# A nanobody against peptide deformylase

The starting design is a nanobody that sits with all three CDR loops against peptide deformylase from Alphaproteobacteria. The structures and binding changes here are computational predictions, not observations.

Target: MTPLPLIYGPDPIFSQIALPVTSFDTDLATLTQRMIATLYQEQAVGLGANMVGSLQRIIVIDLQDNGNRTPQIFINPKITGKSAETQCFEEGSVCFPGISAEITRAKSLTLTYQDIRGQILTLEADGYLATVIQHELDYLDGVIFLDHLSTIKRKMLLRKTQKFQKQQGRA

Starting design: QVQLVESGGGLVQPGGRLRLSCAASGFTFRYYKLQWYRQSPGTERELVAAIGGGIRFTDYGDSVKGRFTISRDNAKTTVYLEMNSLKPEDTATYYCSARLNRDEYWGRGTQVTVSS

Folding the sequences together gives this model.
Amino acid sequence: MTPLPLIYGPDPIFSQIALPVTSFDTDLATLTQRMIATLYQEQAVGLGANMVGSLQRIIVIDLQDNGNRTPQIFINPKITGKSAETQCFEEGSVCFPGISAEITRAKSLTLTYQDIRGQILTLEADGYLATVIQHELDYLDGVIFLDHLSTIKRKMLLRKTQKFQKQQGRA
Amino acid sequence: QVQLVESGGGLVQPGGRLRLSCAASGFTFRYYKLQWYRQSPGTERELVAAIGGGIRFTDYGDSVKGRFTISRDNAKTTVYLEMNSLKPEDTATYYCSARLNRDEYWGRGTQVTVSS
Repeated sequence: MTPLPLIYGPDPIFSQIALPVTSFDTDLATLTQRMIATLYQEQAVGLGANMVGSLQRIIVIDLQDNGNRTPQIFINPKITGKSAETQCFEEGSVCFPGISAEITRAKSLTLTYQDIRGQILTLEADGYLATVIQHELDYLDGVIFLDHLSTIKRKMLLRKTQKFQKQQGRA
Repeated sequence: QVQLVESGGGLVQPGGRLRLSCAASGFTFRYYKLQWYRQSPGTERELVAAIGGGIRFTDYGDSVKGRFTISRDNAKTTVYLEMNSLKPEDTATYYCSARLNRDEYWGRGTQVTVSS
């Protein structure tokens, strides 16, 4: 399946709220497969639809543990519970290349979502998977990982990713 | 228990090359950023290179850009530092480090000496 081009930030799409998926059809199936192809091409572990220019509530995740490909598709995902306990990971985004930052998130969560056929499912996640889910869900709500930082650090990292993108010939 | 074990240091002539390895254990290696630092006698430790875990990311200190390359092998839980065009100024103890959930871990270091 042909990957989709990424949108590189800063970009207005990353401040917009994605809309629920209401039609579980062949166009949805094609989009999710192209998002999965994009995830692997970009060597990512998670991807939201807005990162490829679609304002739909769709996330694909594959942590690729042990080098295995086991992609997961989350349509209309919603966190219904979070632990009070937190954890930290160094986060980054393929849409903001050349930078990373340490972000604090809930350690565990309960997620409800739909599969590509519209069946409602529930997942309990913790550890790195929980961080990736929270990162991608934020994107669907117009929140990027840099929004968790001080204004000074956010601006510094935005300049750094723009410089990195220019050096890579993307800007 | 977290362990970081460096190897590959040694004595090399200016213009030479070395490859350092850092074998890691005691944590889920692929999720975490790994870093190389170095320290010469009488100086502060300085960042040499960093490589992301679950994110595609590399960073280098200004003095080593273009000469050093950081890489990782998740199957072997090992991070590498390929050092080319070595200069006497690169003489230092090189340390591998990882930061897990706000706690910093360090190896004991490996000595690199660049001398004519």

Numbering is sequential along each chain. CDR1 lies across the target's L63–D65 loop, F89 and Y128, with binder K33 pairing with target E90. CDR2 covers the target's loops around G92 and I99, while CDR3 meets the strands carrying target C88 and E102.

## Around CDR1 and CDR2

Step 1 is R30D+Y32F+D59N. Binder R30 hydrogen-bonds to the backbone of target L63, touches Q64 and forms a salt bridge with D65. Binder Y32 rests on target F89, and binder D59 pairs with target K160. When these mutations are applied, predicted binding weakens sharply, with no reliable pose. Removing two salt bridges and putting an acid near target D65 could contribute, but the effects aren't separable.

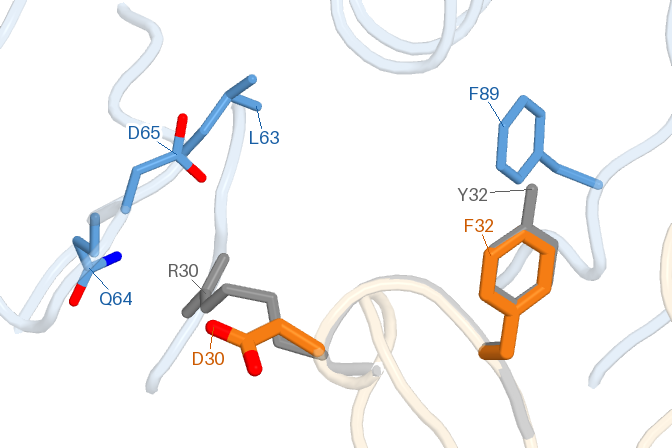
R30D and Y32F laid onto the earlier pose near target L63, Q64, D65 and F89, with old side chains gray, new ones orange and target residues blue. These views use one predicted model apiece and draw its polar contacts as dashes; the description keeps to bonds found in a majority of the models.

Step 2, F57T, replaces a ring lying against target G98, I99 and S100. I'd call it a loser for predicted binding, and the placement becomes uncertain. Threonine is probably too small and polar to cover that stretch.

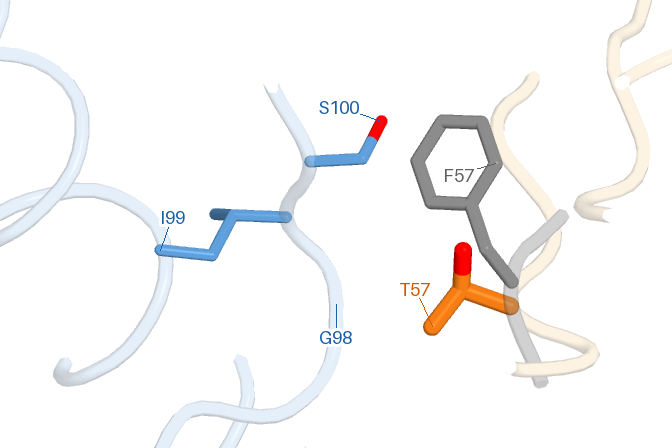
F57T beside target G98, I99 and S100.

Step 3 is R30W+Y31R+R99H. Alongside R30's contacts, this involves binder Y31, which touches target L63 and Y128 and hydrogen-bonds to D65, and binder R99, which pairs with target E102. Here's what the trio does: it greatly lowers predicted affinity. No convincing pose emerges, perhaps because several polar partnerships are disturbed at once.

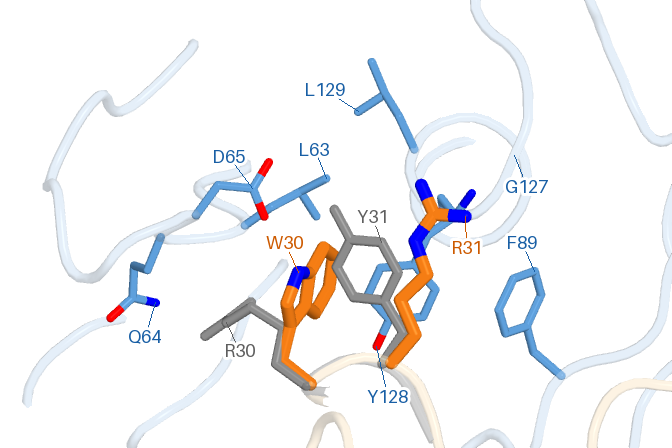
Y31R and R30W laid onto the earlier pose near target L63, D65 and Y128.

## CDR2 and the target's loops

Step 4 is G54L+I55L+F57N. Binder G54 only grazes target V45 and Y128, I55 lies on target E91 and G92, and F57 covers target G98–S100. With these applied, binding should weaken severely, and the model cannot settle on a pose. A polar residue at 57 is a suspect, given step 2, though either leucine could contribute.

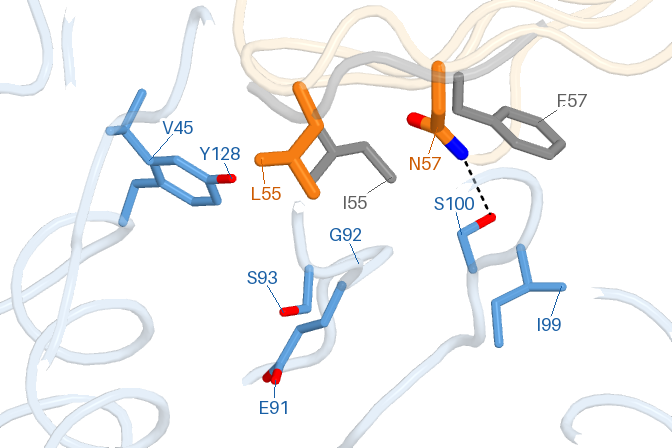
I55L and F57N among target E91, G92, I99 and S100.

Step 5, R56K, changes an arginine that leans on target Q43, close to the like charge of target R170. I'd call it neutral for predicted binding, so the working design stands. The lysine still touches Q43 and adds a hydrogen bond to it; keeping a long, positive side chain presumably changes little overall.

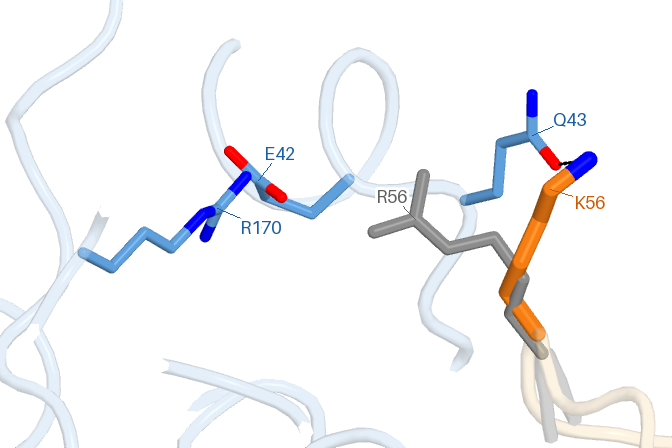
R56K near target E42, Q43 and R170.

Step 6, G54V, puts a side chain where the binder hardly reaches target V45 and Y128. It raises predicted affinity and becomes the working design. Valine packs against both residues, although binder F57 loses touch with target I99. I infer that a compact hydrophobic group fills space that glycine leaves empty.

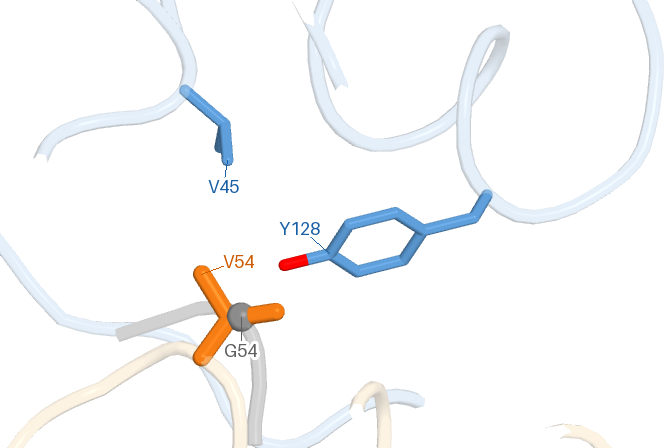
G54V beside target V45 and Y128.

## CDR3 and the strand at target C88

Step 7 is R30Q+F57N+N101Q. In the working design, R30 bonds to the target's L63 backbone, F57 touches target S100, and N101 rests on target Q87 while hydrogen-bonding to the C88 backbone. When all three change, binding should be far weaker. There is no trustworthy pose, and no single mutation can be blamed.

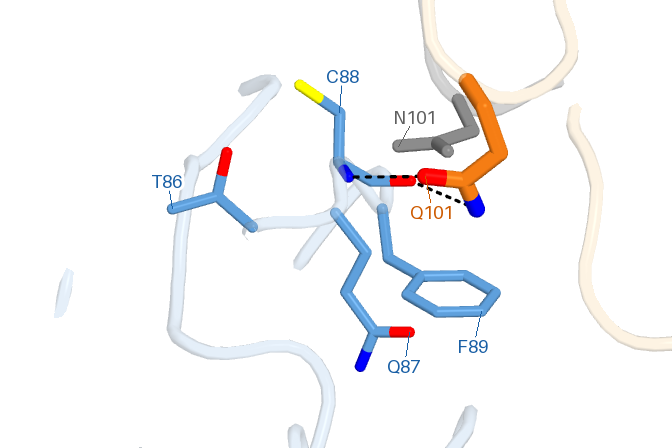
N101Q beside target T86, Q87, C88 and F89.

Step 8, N101R, alters only that asparagine facing target Q87 and C88. I'd call it a heavy loser for predicted binding, with the pose left unresolved. A short amide may suit the backbone hydrogen bond in a way that a long, charged arginine cannot.

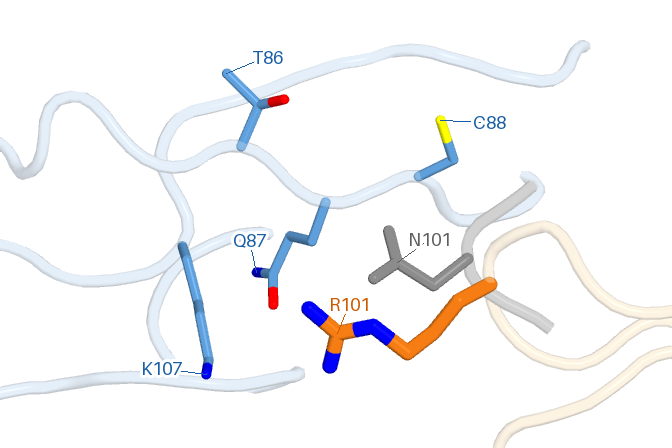
N101R near target Q87, C88 and K107.

## CDR1 and the target's aromatic residues

Step 9, Y32F, removes just the hydroxyl from the ring resting on target F89. Here's what that does: predicted affinity drops steeply, and no dependable pose remains. The contacts don't explain this, since phenylalanine ought to pack similarly. This mutation alone could account for step 1.

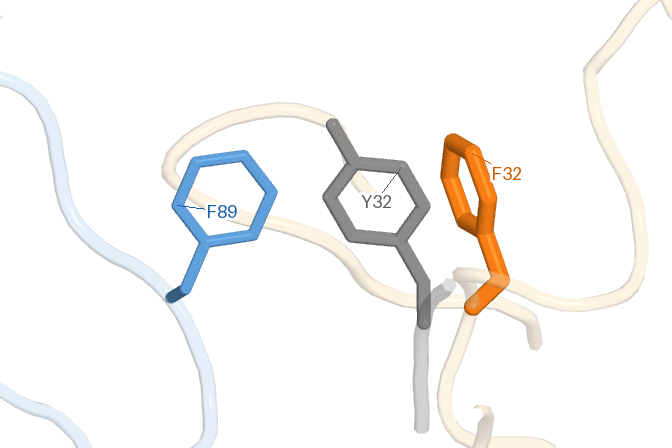
Y32F beside target F89.

Step 10 is Y31K+Y32W+V54W. Binder Y31 engages target D65 and Y128, Y32 meets target F89, and V54 sits against target V45 and Y128. With these mutations, modelled binding weakens drastically and the placement is unclear. Two tryptophans may crowd the interface, but losing either tyrosine could also matter.

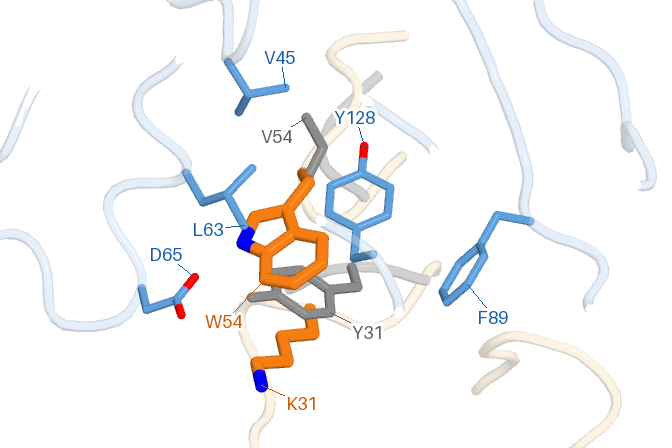
V54W and Y31K near target V45, D65 and Y128.

Step 11, Y31F, takes the hydroxyl off the tyrosine that bonds to target D65 and packs against Y128. I'd call this a loser for predicted binding. The ring stays on Y128, but the hydrogen bond goes, and binder R30 regains its salt bridge with D65. That exchange apparently doesn't make up for the hydroxyl.

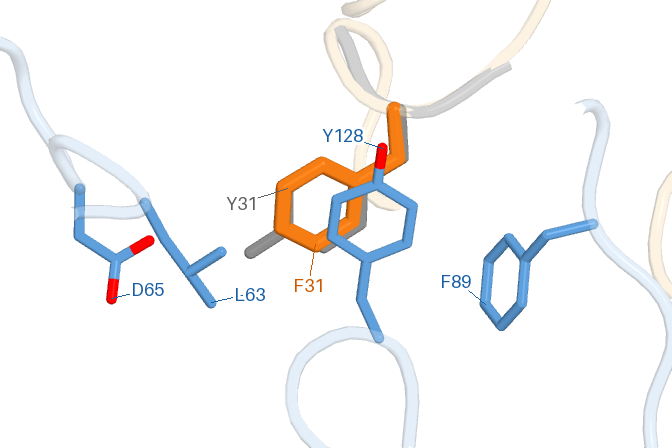
Y31F among target L63, D65, F89 and Y128.

## CDR2 and its neighboring loops

Step 12 is G52T+I55L+E104N. Binder I55 lies on target E91 and G92, while binder G52 and E104 have no consistent partners. The combination raises predicted affinity and becomes the working design.

L55 now covers target G92 and S93, T52 brushes target S100, and N104 still has no stable contact. Binder F57 picks up target P97 and I99, and binder R102 gains target E102, while binder N101 loses its packing on target Q87. CDR2 may be seating better, though I can't credit any one mutation.

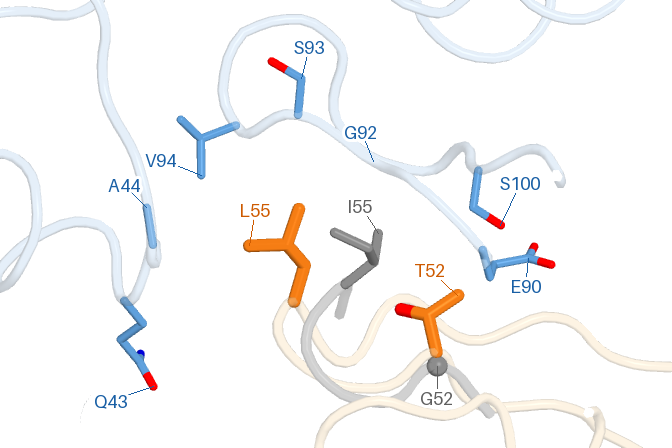
I55L and G52T near target E90, G92, S93 and S100.

Step 13 is R30Q+R56Y+R99A. These arginines engage the target's L63 backbone, Q43 and E102, respectively. When they are replaced, binding should weaken greatly, and no credible pose is found. Alanine cannot keep the salt bridge to target E102, a plausible cost that is entangled with the other two changes.

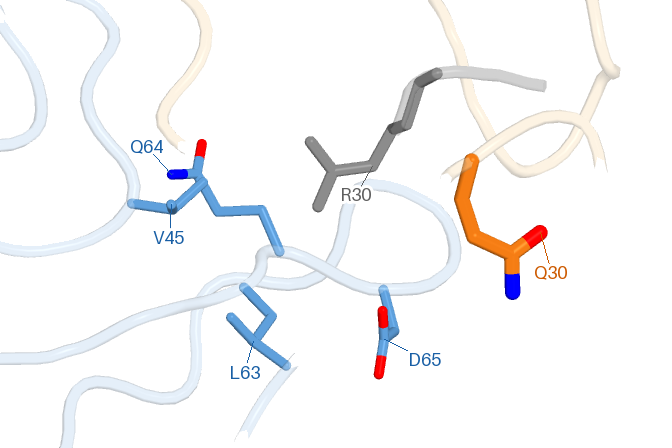
R30Q near target L63, Q64 and D65.

Step 14 is L34M+F57I+D103E. Binder F57 now spans target P97, G98 and I99, whereas binder L34 and D103 make no lasting contact. I'd call this a winner for predicted binding, and it is carried forward.

I57 keeps target G98 and I99, while M34 and E103 still lack steady partners. Set beside threonine and asparagine, this suggests that 57 needs hydrophobic bulk but not necessarily a ring. The contacts don't explain the gain itself, which belongs to the set.

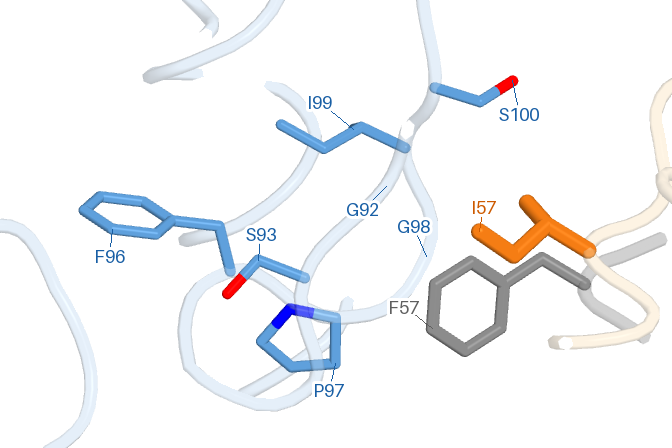
F57I beside target P97, G98 and I99.

Step 15 is Y31M+K33N+V54F. Binder Y31 holds target D65 and Y128, K33 forms a salt bridge with target E90, and V54 nestles against target V45 and Y128. Here's what these mutations do: they cut predicted affinity sharply, leaving the pose in doubt. Two polar partnerships are disrupted and 54 grows bulkier; any of these could be responsible.

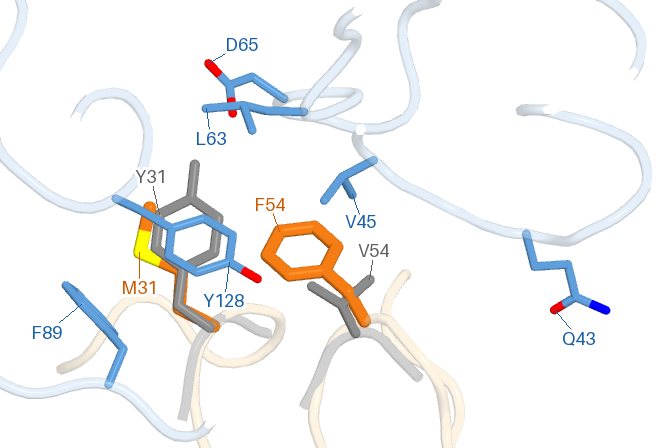
V54F and Y31M near target V45, D65 and Y128.

## The interface as a whole

The best design comes from step 14 and carries L34M+G52T+G54V+I55L+F57I+D103E+E104N. It is predicted to bind far better than the start, with a confidently modelled interface.

Final design: QVQLVESGGGLVQPGGRLRLSCAASGFTFRYYKMQWYRQSPGTERELVAAITGVLRITDYGDSVKGRFTISRDNAKTTVYLEMNSLKPEDTATYYCSARLNRENYWGRGTQVTVSS

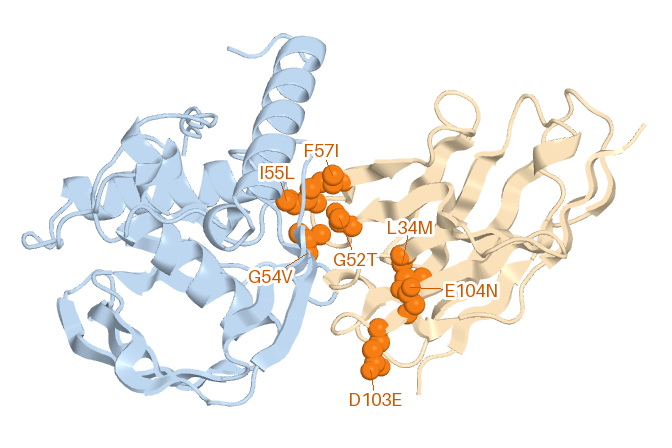
The final complex, with the target pale blue, the binder pale orange and side chains that differ from the start as orange spheres.

In CDR2, the predictions favor moderately sized hydrophobic side chains: V54 against target V45 and Y128, L55 over target G92 and S93, and I57 on target G98 and I99, with T52 now touching target E90. Only the valine's benefit is isolated. Small polar residues at 57 fare poorly, as do larger residues at 54, although those appear only in combinations.

Elsewhere, the predictions favor keeping binder Y31 for target D65 and Y128, Y32 for target F89, and the short amide of N101 for the target's C88 backbone. Avoid removing either tyrosine hydroxyl or putting arginine at 101.

The favored design also keeps binder R30 on the target's L63 backbone and a set of complementary charges: binder K33 with target E90, binder D59 with target K160, and binder R99 and R102 with target E102. None of these is tested alone, but each combination that replaces one is predicted to bind much worse.